# Mutating a minibinder against a Mesorhizobium GntR family regulator

Target, a GntR family transcriptional regulator from Mesorhizobium: MGSPATIRSTGAEGITRLVSEESLSMEGPKTIKAPSLERSDLEEITNIRVNLEGWAAQLAAGNASTSFIRELEQHHLVYCAHRRARDSKAKMVANAKFHFTLYAQSKTPRLLAIIDNLWVTIGPTLGLLANRGFDDNDGERFHEAAIAALKERNAAAVQAAIVNDILTARLKILQILKPE

Starting minibinder, 66 residues: MEDEEDEEDEEEREKRERDELYEILAQGWYAAGALPESGNEDDREEYRRALRFLRELLRDYRRNNR

Computed backbone of the complex, before any changes:
Amino acid sequence: MGSPATIRSTGAEGITRLVSEESLSMEGPKTIKAPSLERSDLEEITNIRVNLEGWAAQLAAGNASTSFIRELEQHHLVYCAHRRARDSKAKMVANAKFHFTLYAQSKTPRLLAIIDNLWVTIGPTLGLLANRGFDDNDGERFHEAAIAALKERNAAAVQAAIVNDILTARLKILQILKPE
Amino acid sequence: MEDEEDEEDEEEREKRERDELYEILAQGWYAAGALPESGNEDDREEYRRALRFLRELLRDYRRNNR
Repeated sequence: MGSPATIRSTGAEGITRLVSEESLSMEGPKTIKAPSLERSDLEEITNIRVNLEGWAAQLAAGNASTSFIRELEQHHLVYCAHRRARDSKAKMVANAKFHFTLYAQSKTPRLLAIIDNLWVTIGPTLGLLANRGFDDNDGERFHEAAIAALKERNAAAVQAAIVNDILTARLKILQILKPE
Repeated sequence: MEDEEDEEDEEEREKRERDELYEILAQGWYAAGALPESGNEDDREEYRRALRFLRELLRDYRRNNR
């Protein structure tokens, strides 16, 4: 069975190659439209995400500990630093670490496996959003709302923060994908 | 005894491994988000292969950490 070290050695090579191919395209010799992701597909995928990731967030609140909350705060601080530096790639990495640290606290490995698959499916679209370099503080506000709710042991508010984060991202993606 | 130290060391290792996994995945998603504009069939097929590979890695990671 693979370990994270094994994943790092093989997965990093595949990802590195994808990044290299992107960096070679400075001018539009490959000016083909983005892979077809219809608006209805985006809406269906994000509706599933709000239910399952919202549920994981709610469960995480029931398992919250001081060390867990501090871990989330560390990821949030890194996220904020990268947003201020306008480093969209590093900001996206910090955001992923925040979300999956939260979901892992649900202690539901089968739910996490489903959520992982949803992120693999939607991930490139989130990458498109990140590449547009929106300079707003929505993600920062939703992180802060989730952390505050965890400290108050308010599972419904944790769930709402995550649901609102997902729905806000969908609205931004829909603006990017505006029809002709 | 060593059980407390071993449990704390294992938790810290699992945290590091989780963070490393999602760092790799998020970097890949960022790169893939730039690729949709390259769009020829060979590039799209390579992208699909990369996604299948990532899904298999995630499945194996979750199975090993139950």

The site is mostly helical, with a hydrophobic stretch around target Trp119, Val120 and Pro124 and polar residues such as Glu71, Asp116 and Asn131. The binder meets it with two helices joined by a loop. All structures and binding outcomes here come from computation, not measurement. Each variant is made from, and compared with, the parent: the best design so far.

## Phe53 to Tyr

Judged against the starting design, Phe53 to Tyr confers improved predicted binding. Neither ring makes lasting target contact from this position in helix 2. The binder shifts, but the contacts do not explain the gain. This variant becomes the parent.

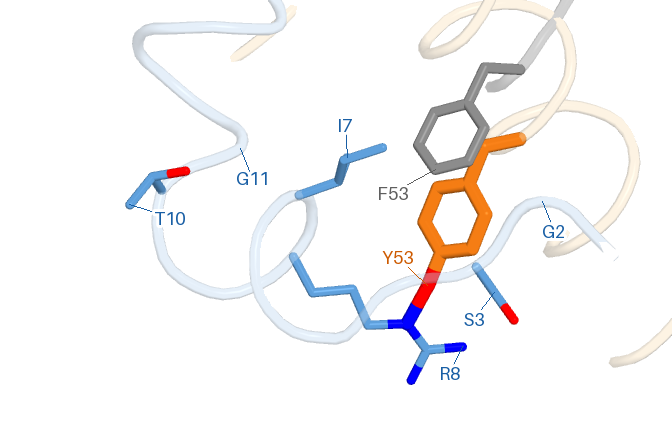
Phe53 to Tyr near target Ile7, Arg8 and Thr10, with the old side chain gray, the new one orange and target residues blue. These views use one predicted model apiece and draw its polar contacts as dashes; the description keeps to bonds found in a majority of the models.

## Ala32 to Ile

All told, the Ala32 to Ile variant is predicted to bind no differently. Both side chains rest against target Pro124 from helix 1, while binder Leu54 loses target Ile15. The extra bulk seems tolerated, but the parent stays.

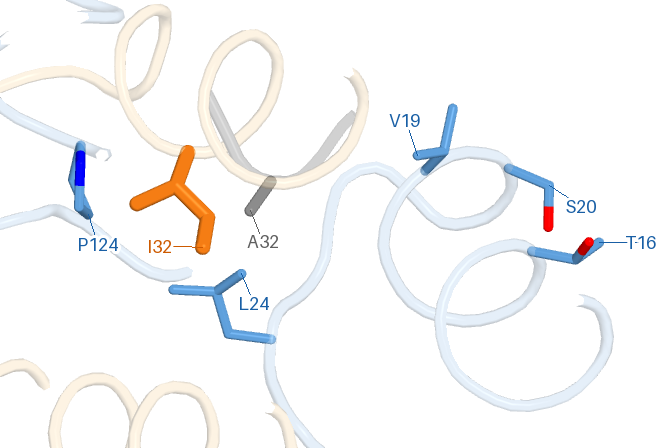
Ala32 to Ile with target Val19, Leu24 and Pro124.

## Ser38 to Leu

With Ser38 to Leu, modelled binding persists unchanged. This loop position holds no consistent target contact either way, so the added hydrophobic surface apparently finds no partner. The mutation is dropped.

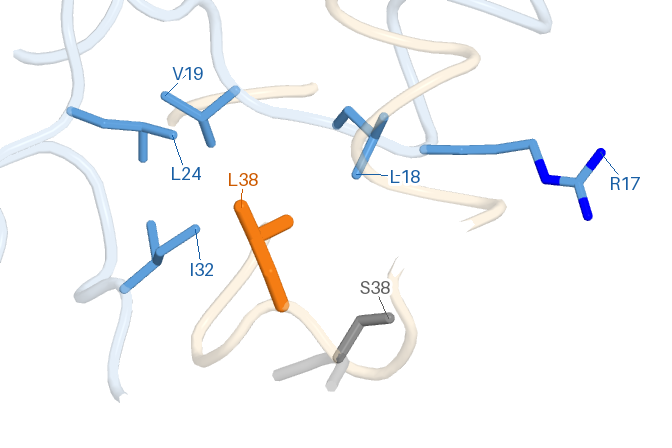
Ser38 to Leu near target Leu18, Val19 and Leu24.

## Ala32 to Pro and Leu54 to Asn

Pairing Ala32 to Pro with Leu54 to Asn seems to hurt predicted binding severely. In the parent, these residues meet target Pro124 and Ile15, respectively; the variant cannot be placed reliably. Proline may disrupt helix 1, and asparagine may suit the nonpolar surroundings of helix 2 poorly, but their effects cannot be separated. Neither is kept.

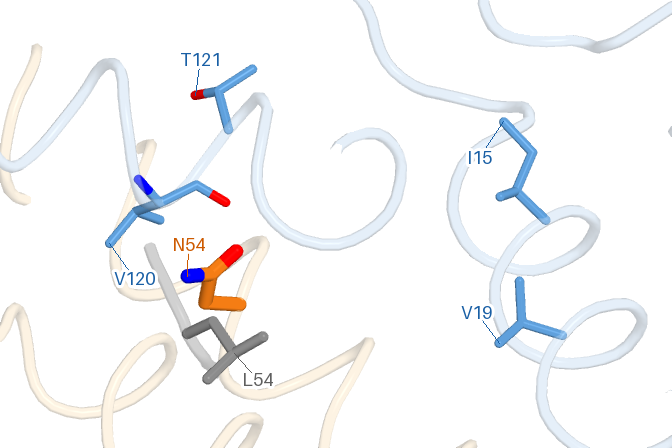
Leu54 to Asn with target Ile15, Val19, Val120 and Thr121.

## Trp29 to Val

Against the parent, Trp29 to Val confers greatly diminished predicted binding. From helix 1, the tryptophan spans target Met92, Trp119, Val120, Gly123 and Pro124. With valine, no dependable binding arrangement emerges, probably because so small a side chain cannot cover this broad hydrophobic patch. Trp29 stays.

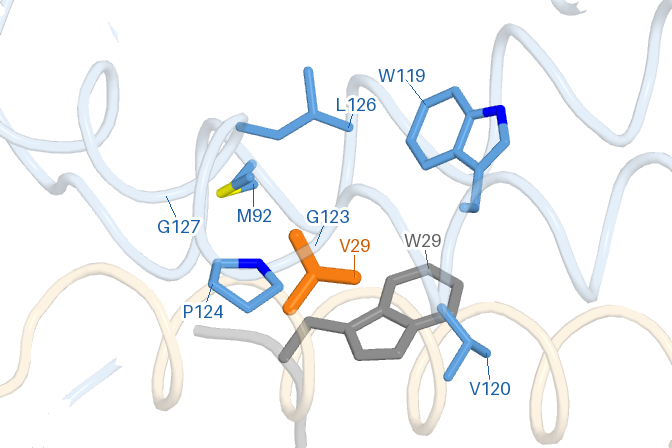
Trp29 to Val with target Met92, Trp119, Val120, Gly123 and Pro124.

## Ala26 to Gly and Ala50 to Ile

The variant combining Ala26 to Gly and Ala50 to Ile is predicted to bind more strongly. In helix 1, Ala26 lies against target Val93, whereas glycine only grazes Met92 and Val93. In helix 2, Ala50 brushes target Leu18, and isoleucine has no regular partner. Binder Asp19 and Gln27 also lose target Lys97 and Lys89, respectively.

The binder may settle into a better fit, but these contacts do not explain the gain, and neither mutation can be credited alone. Both enter the parent.

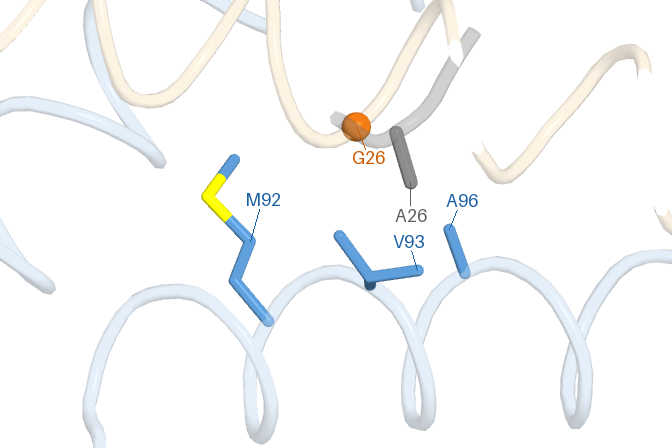
Ala26 to Gly with target Met92, Val93 and Ala96.

## Ala34 to Leu

For Ala34 to Leu in helix 1, computed binding holds level. Alanine skims target Met26 and Asn131, while leucine presses against Asn131. Binder Gln27 regains target Lys89, but binder Tyr30 loses its backbone hydrogen bond to Asn131. These changes may cancel, and the parent stands.

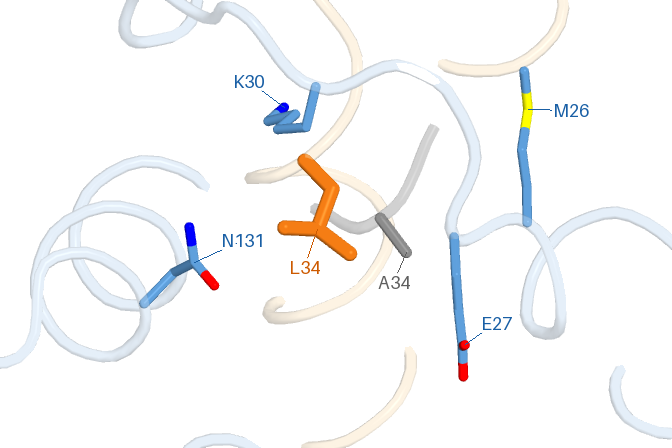
Ala34 to Leu with target Met26, Lys30 and Asn131.

## Lys15 to Arg

Lys15 to Arg looks neutral for predicted binding. This helix 1 residue keeps its positive charge and its contact with target Glu71, now with a salt bridge. Binder Gln27 and Arg48 also reach target Lys89 and Ile32, respectively. The additions bring no evident benefit, so lysine stays.

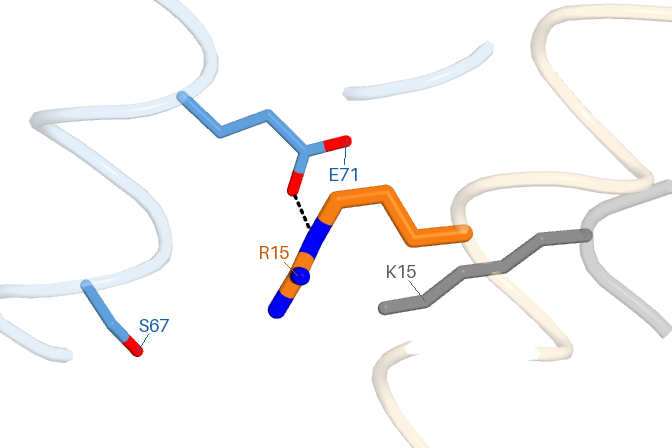
Lys15 to Arg with target Ser67 and Glu71.

## Arg44 to Lys

Judged against the parent, Arg44 to Lys confers no change in modelled binding. A glancing contact from helix 2 to target Ile32 disappears, and binder Arg62 gains a hydrogen bond to the backbone of target Ala113. Position 44 appears peripheral, and the mutation is set aside.

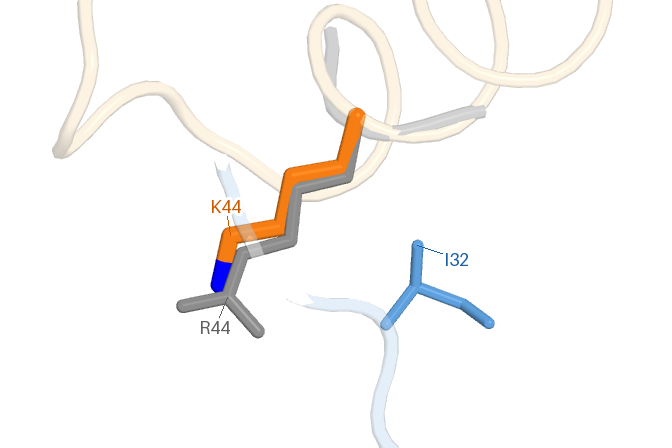
Arg44 to Lys near target Ile32, with the old binder laid onto the new pose.

## Gly33 to Val

The Gly33 to Val variant is expected to bind far more weakly. In helix 1, glycine sits lightly against target Pro124, Gly127, Leu128 and Asn131. Valine contacts Pro124 and Gly127 more fully, but binder Tyr30 loses its packing and hydrogen bonding with target Asn131.

New contacts from binder Trp29 to target Ala96 and binder Arg55 to target Thr121 do not compensate. The branched side chain probably wedges apart helices that glycine lets approach closely. Gly33 stays.

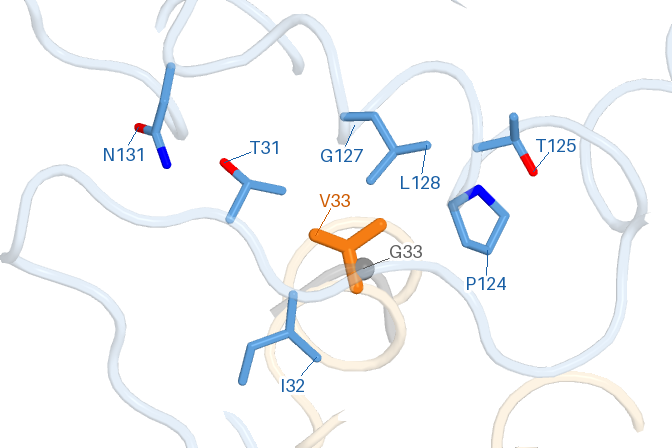
Gly33 to Val with target Pro124, Gly127, Leu128 and Asn131.

## Asp19 to Gly and Leu58 to Ser

With Asp19 to Gly and Leu58 to Ser, predicted binding deteriorates. In helix 1, Asp19 hydrogen-bonds to target His75 despite the nearby like charge of Glu71; glycine merely brushes target Lys97. In helix 2, serine trades leucine's packing against target Asp116 for a hydrogen bond. Either lost interaction, or lower helix stability, could be responsible. The pair is dropped.

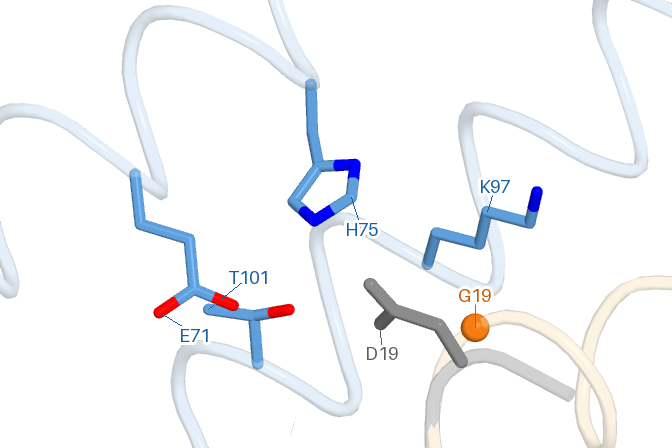
Asp19 to Gly with target Glu71, His75 and Lys97.

## Asp19 to Thr and Ile24 to Leu

Together, Asp19 to Thr and Ile24 to Leu, both in helix 1, seem to hurt modelled binding badly. Threonine gives up the bond to target His75 and only grazes Lys97, while leucine loses isoleucine's contact with target Ala12. Binder Arg18 also leaves target Ala104, and binder Tyr22 loses its hydrogen bond to target Asp116.

Both variants that replace Asp19 fare worse, hinting that its His75 bond matters, but each carries a second mutation. The parent remains.

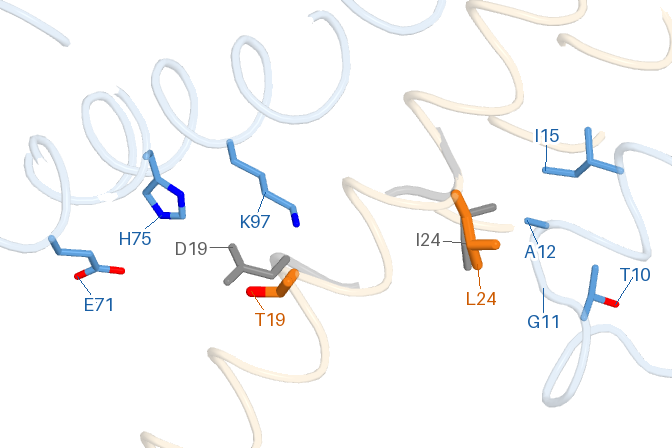
Asp19 to Thr and Ile24 to Leu with target Ala12, Glu71, His75 and Lys97.

## Glu17 to Arg

Glu17 to Arg confers no change in predicted binding. Neither side chain engages the target from this spot in helix 1, which likely explains why reversing the charge matters so little. It is not carried forward.

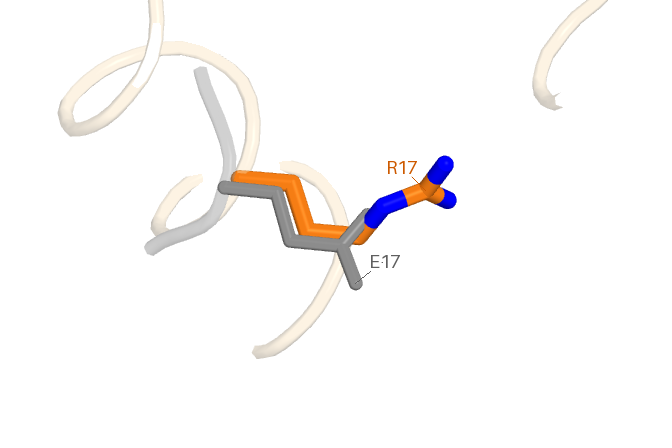
Glu17 to Arg, with the old binder laid onto the new pose and no target residue close enough to draw.

## Trp29 to Arg and Asn40 to Asp

All told, the variant with Trp29 to Arg and Asn40 to Asp is predicted to bind much more weakly. Arginine still reaches target Trp119 and Gly123 but loses Met92 and Pro124. In the loop, aspartate loses a faint contact with target Pro29. The hydrogen bonds from binder Asp19 to target His75 and from the binder's Tyr30 backbone to target Asn131 also disappear.

Given the valine result, losing the aromatic ring is the likelier cause, although this pair does not isolate it. Neither mutation is kept.

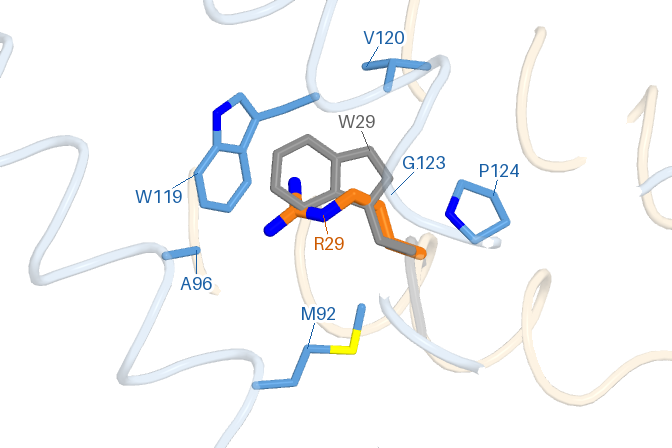
Trp29 to Arg with target Met92, Trp119, Gly123 and Pro124, the old binder laid onto the new pose.

## Leu51 to Met

With Leu51 to Met, computed binding improves. From helix 2, leucine contacts target Pro124, while methionine covers Val120 as well. Its longer, flexible side chain plausibly fits more of the hydrophobic patch that binder Trp29 also occupies. This variant becomes the parent.

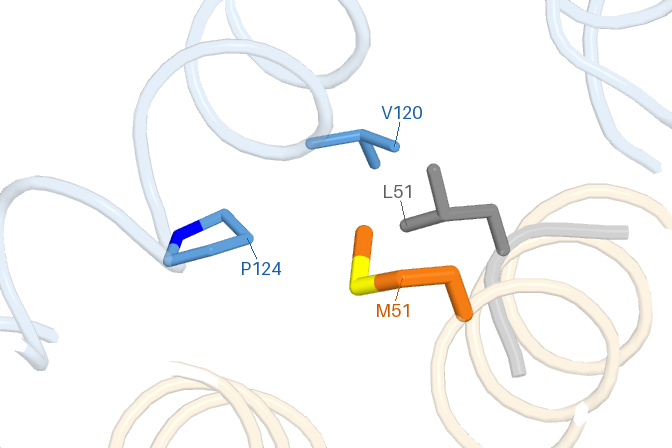
Leu51 to Met with target Val120 and Pro124.

## Arg18 to Val

Arg18 to Val seems to hurt predicted binding. In helix 1, arginine forms a salt bridge with target Glu71 and lies along Thr101 and Ala104. Valine reaches none of them, and binder Lys15 loses its own salt bridge to Glu71. Both length and positive charge likely help secure this end of the helix, so Arg18 stays.

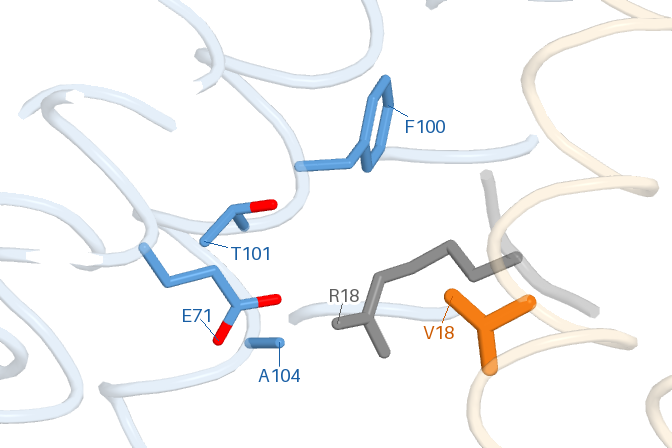
Arg18 to Val with target Glu71, Thr101 and Ala104.

## Glu37 to Leu and Arg49 to Glu

Relative to the parent, Glu37 to Leu with Arg49 to Glu confers no change in expected binding. In the loop, leucine rests on target Pro35 and Ser36, replacing glutamate's light contacts with target Ala34, Ser36, Leu128 and Arg132. Position 49 in helix 2 has no stable target partner either way. The pair offers no net gain and is left out.

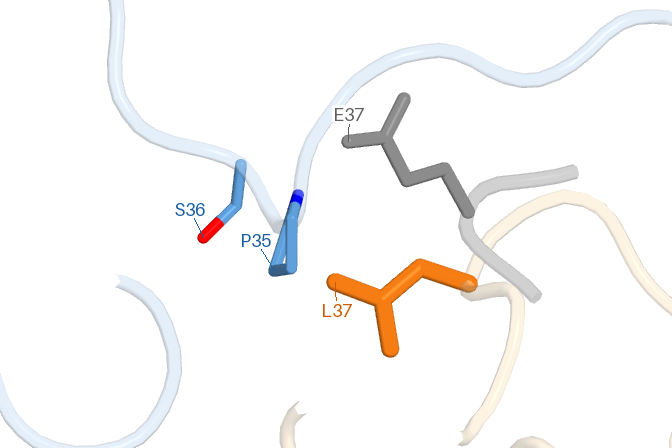
Glu37 to Leu with target Pro35 and Ser36, the old binder laid onto the new pose.

## Tyr30 to Pro

The Tyr30 to Pro variant is predicted to bind far more weakly. Tyrosine nestles among target Ser88, Lys89, Met92, Ala130 and Asn131, hydrogen-bonding to Asn131 through side chain and backbone. With proline, the binder's placement becomes unreliable. Removing the aromatic ring and distorting helix 1 probably both contribute. Tyr30 stays.

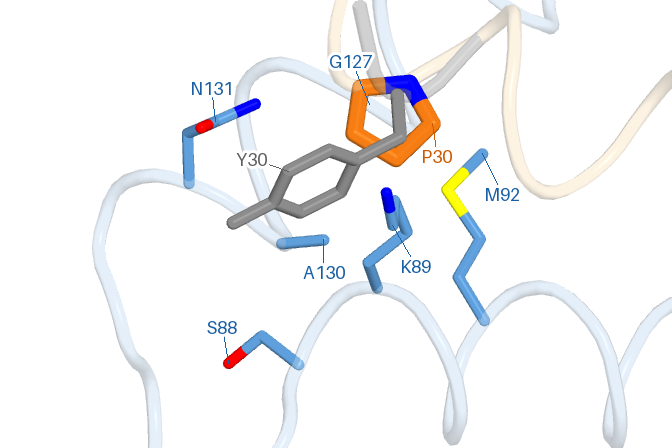
Tyr30 to Pro with target Ser88, Lys89, Met92 and Asn131, the variant laid onto the earlier design's pose.

## The resulting design

The best design carries Ala26 to Gly, Ala50 to Ile, Leu51 to Met and Phe53 to Tyr. Its interface is modelled with confidence, and its predicted binding is far better than the starting design's.

Final sequence: MEDEEDEEDEEEREKRERDELYEILGQGWYAAGALPESGNEDDREEYRRIMRYLRELLRDYRRNNR

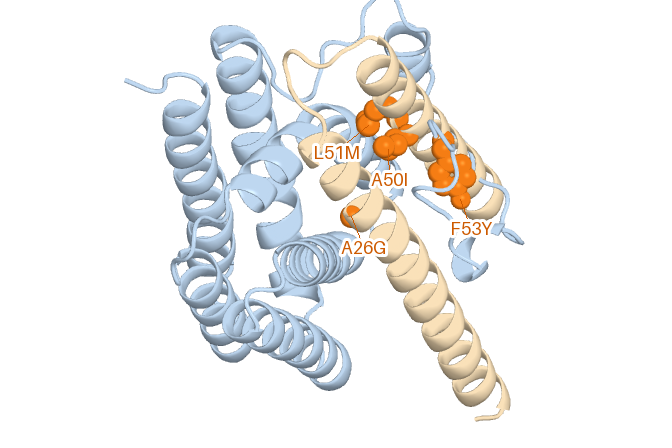
The final complex, target pale blue and binder pale orange, with side chains that differ from the start as orange spheres.

## What this target wants from a binder

The predictions favor large aromatics on binder helix 1: Trp29 over the target's hydrophobic patch from Met92 to Pro124, and Tyr30 against target Asn131. They also favor glycine at binder position 33, flexible, nonpolar Met51 over target Val120 and Pro124, and long, positive Arg18 facing target Glu71. Lysine or arginine serves at binder position 15.

Binder Tyr22, Glu23 and Arg62 add polar contacts with target Asp116 and Lys97, though none is tested by mutation. Binder Asp19, Ile24, Leu54 and Leu58 seem worth keeping, and Gly26 with Ile50 is favored, but that evidence comes only from paired mutations. Tyr53 is favored without a clear contact explanation.

The predictions argue against shrinking binder Trp29 or Arg18, adding bulk at position 33, or placing proline in the contacting stretch of helix 1. The peripheral mutations tried at binder positions 17, 37, 38, 44 and 49 bring no predicted gain.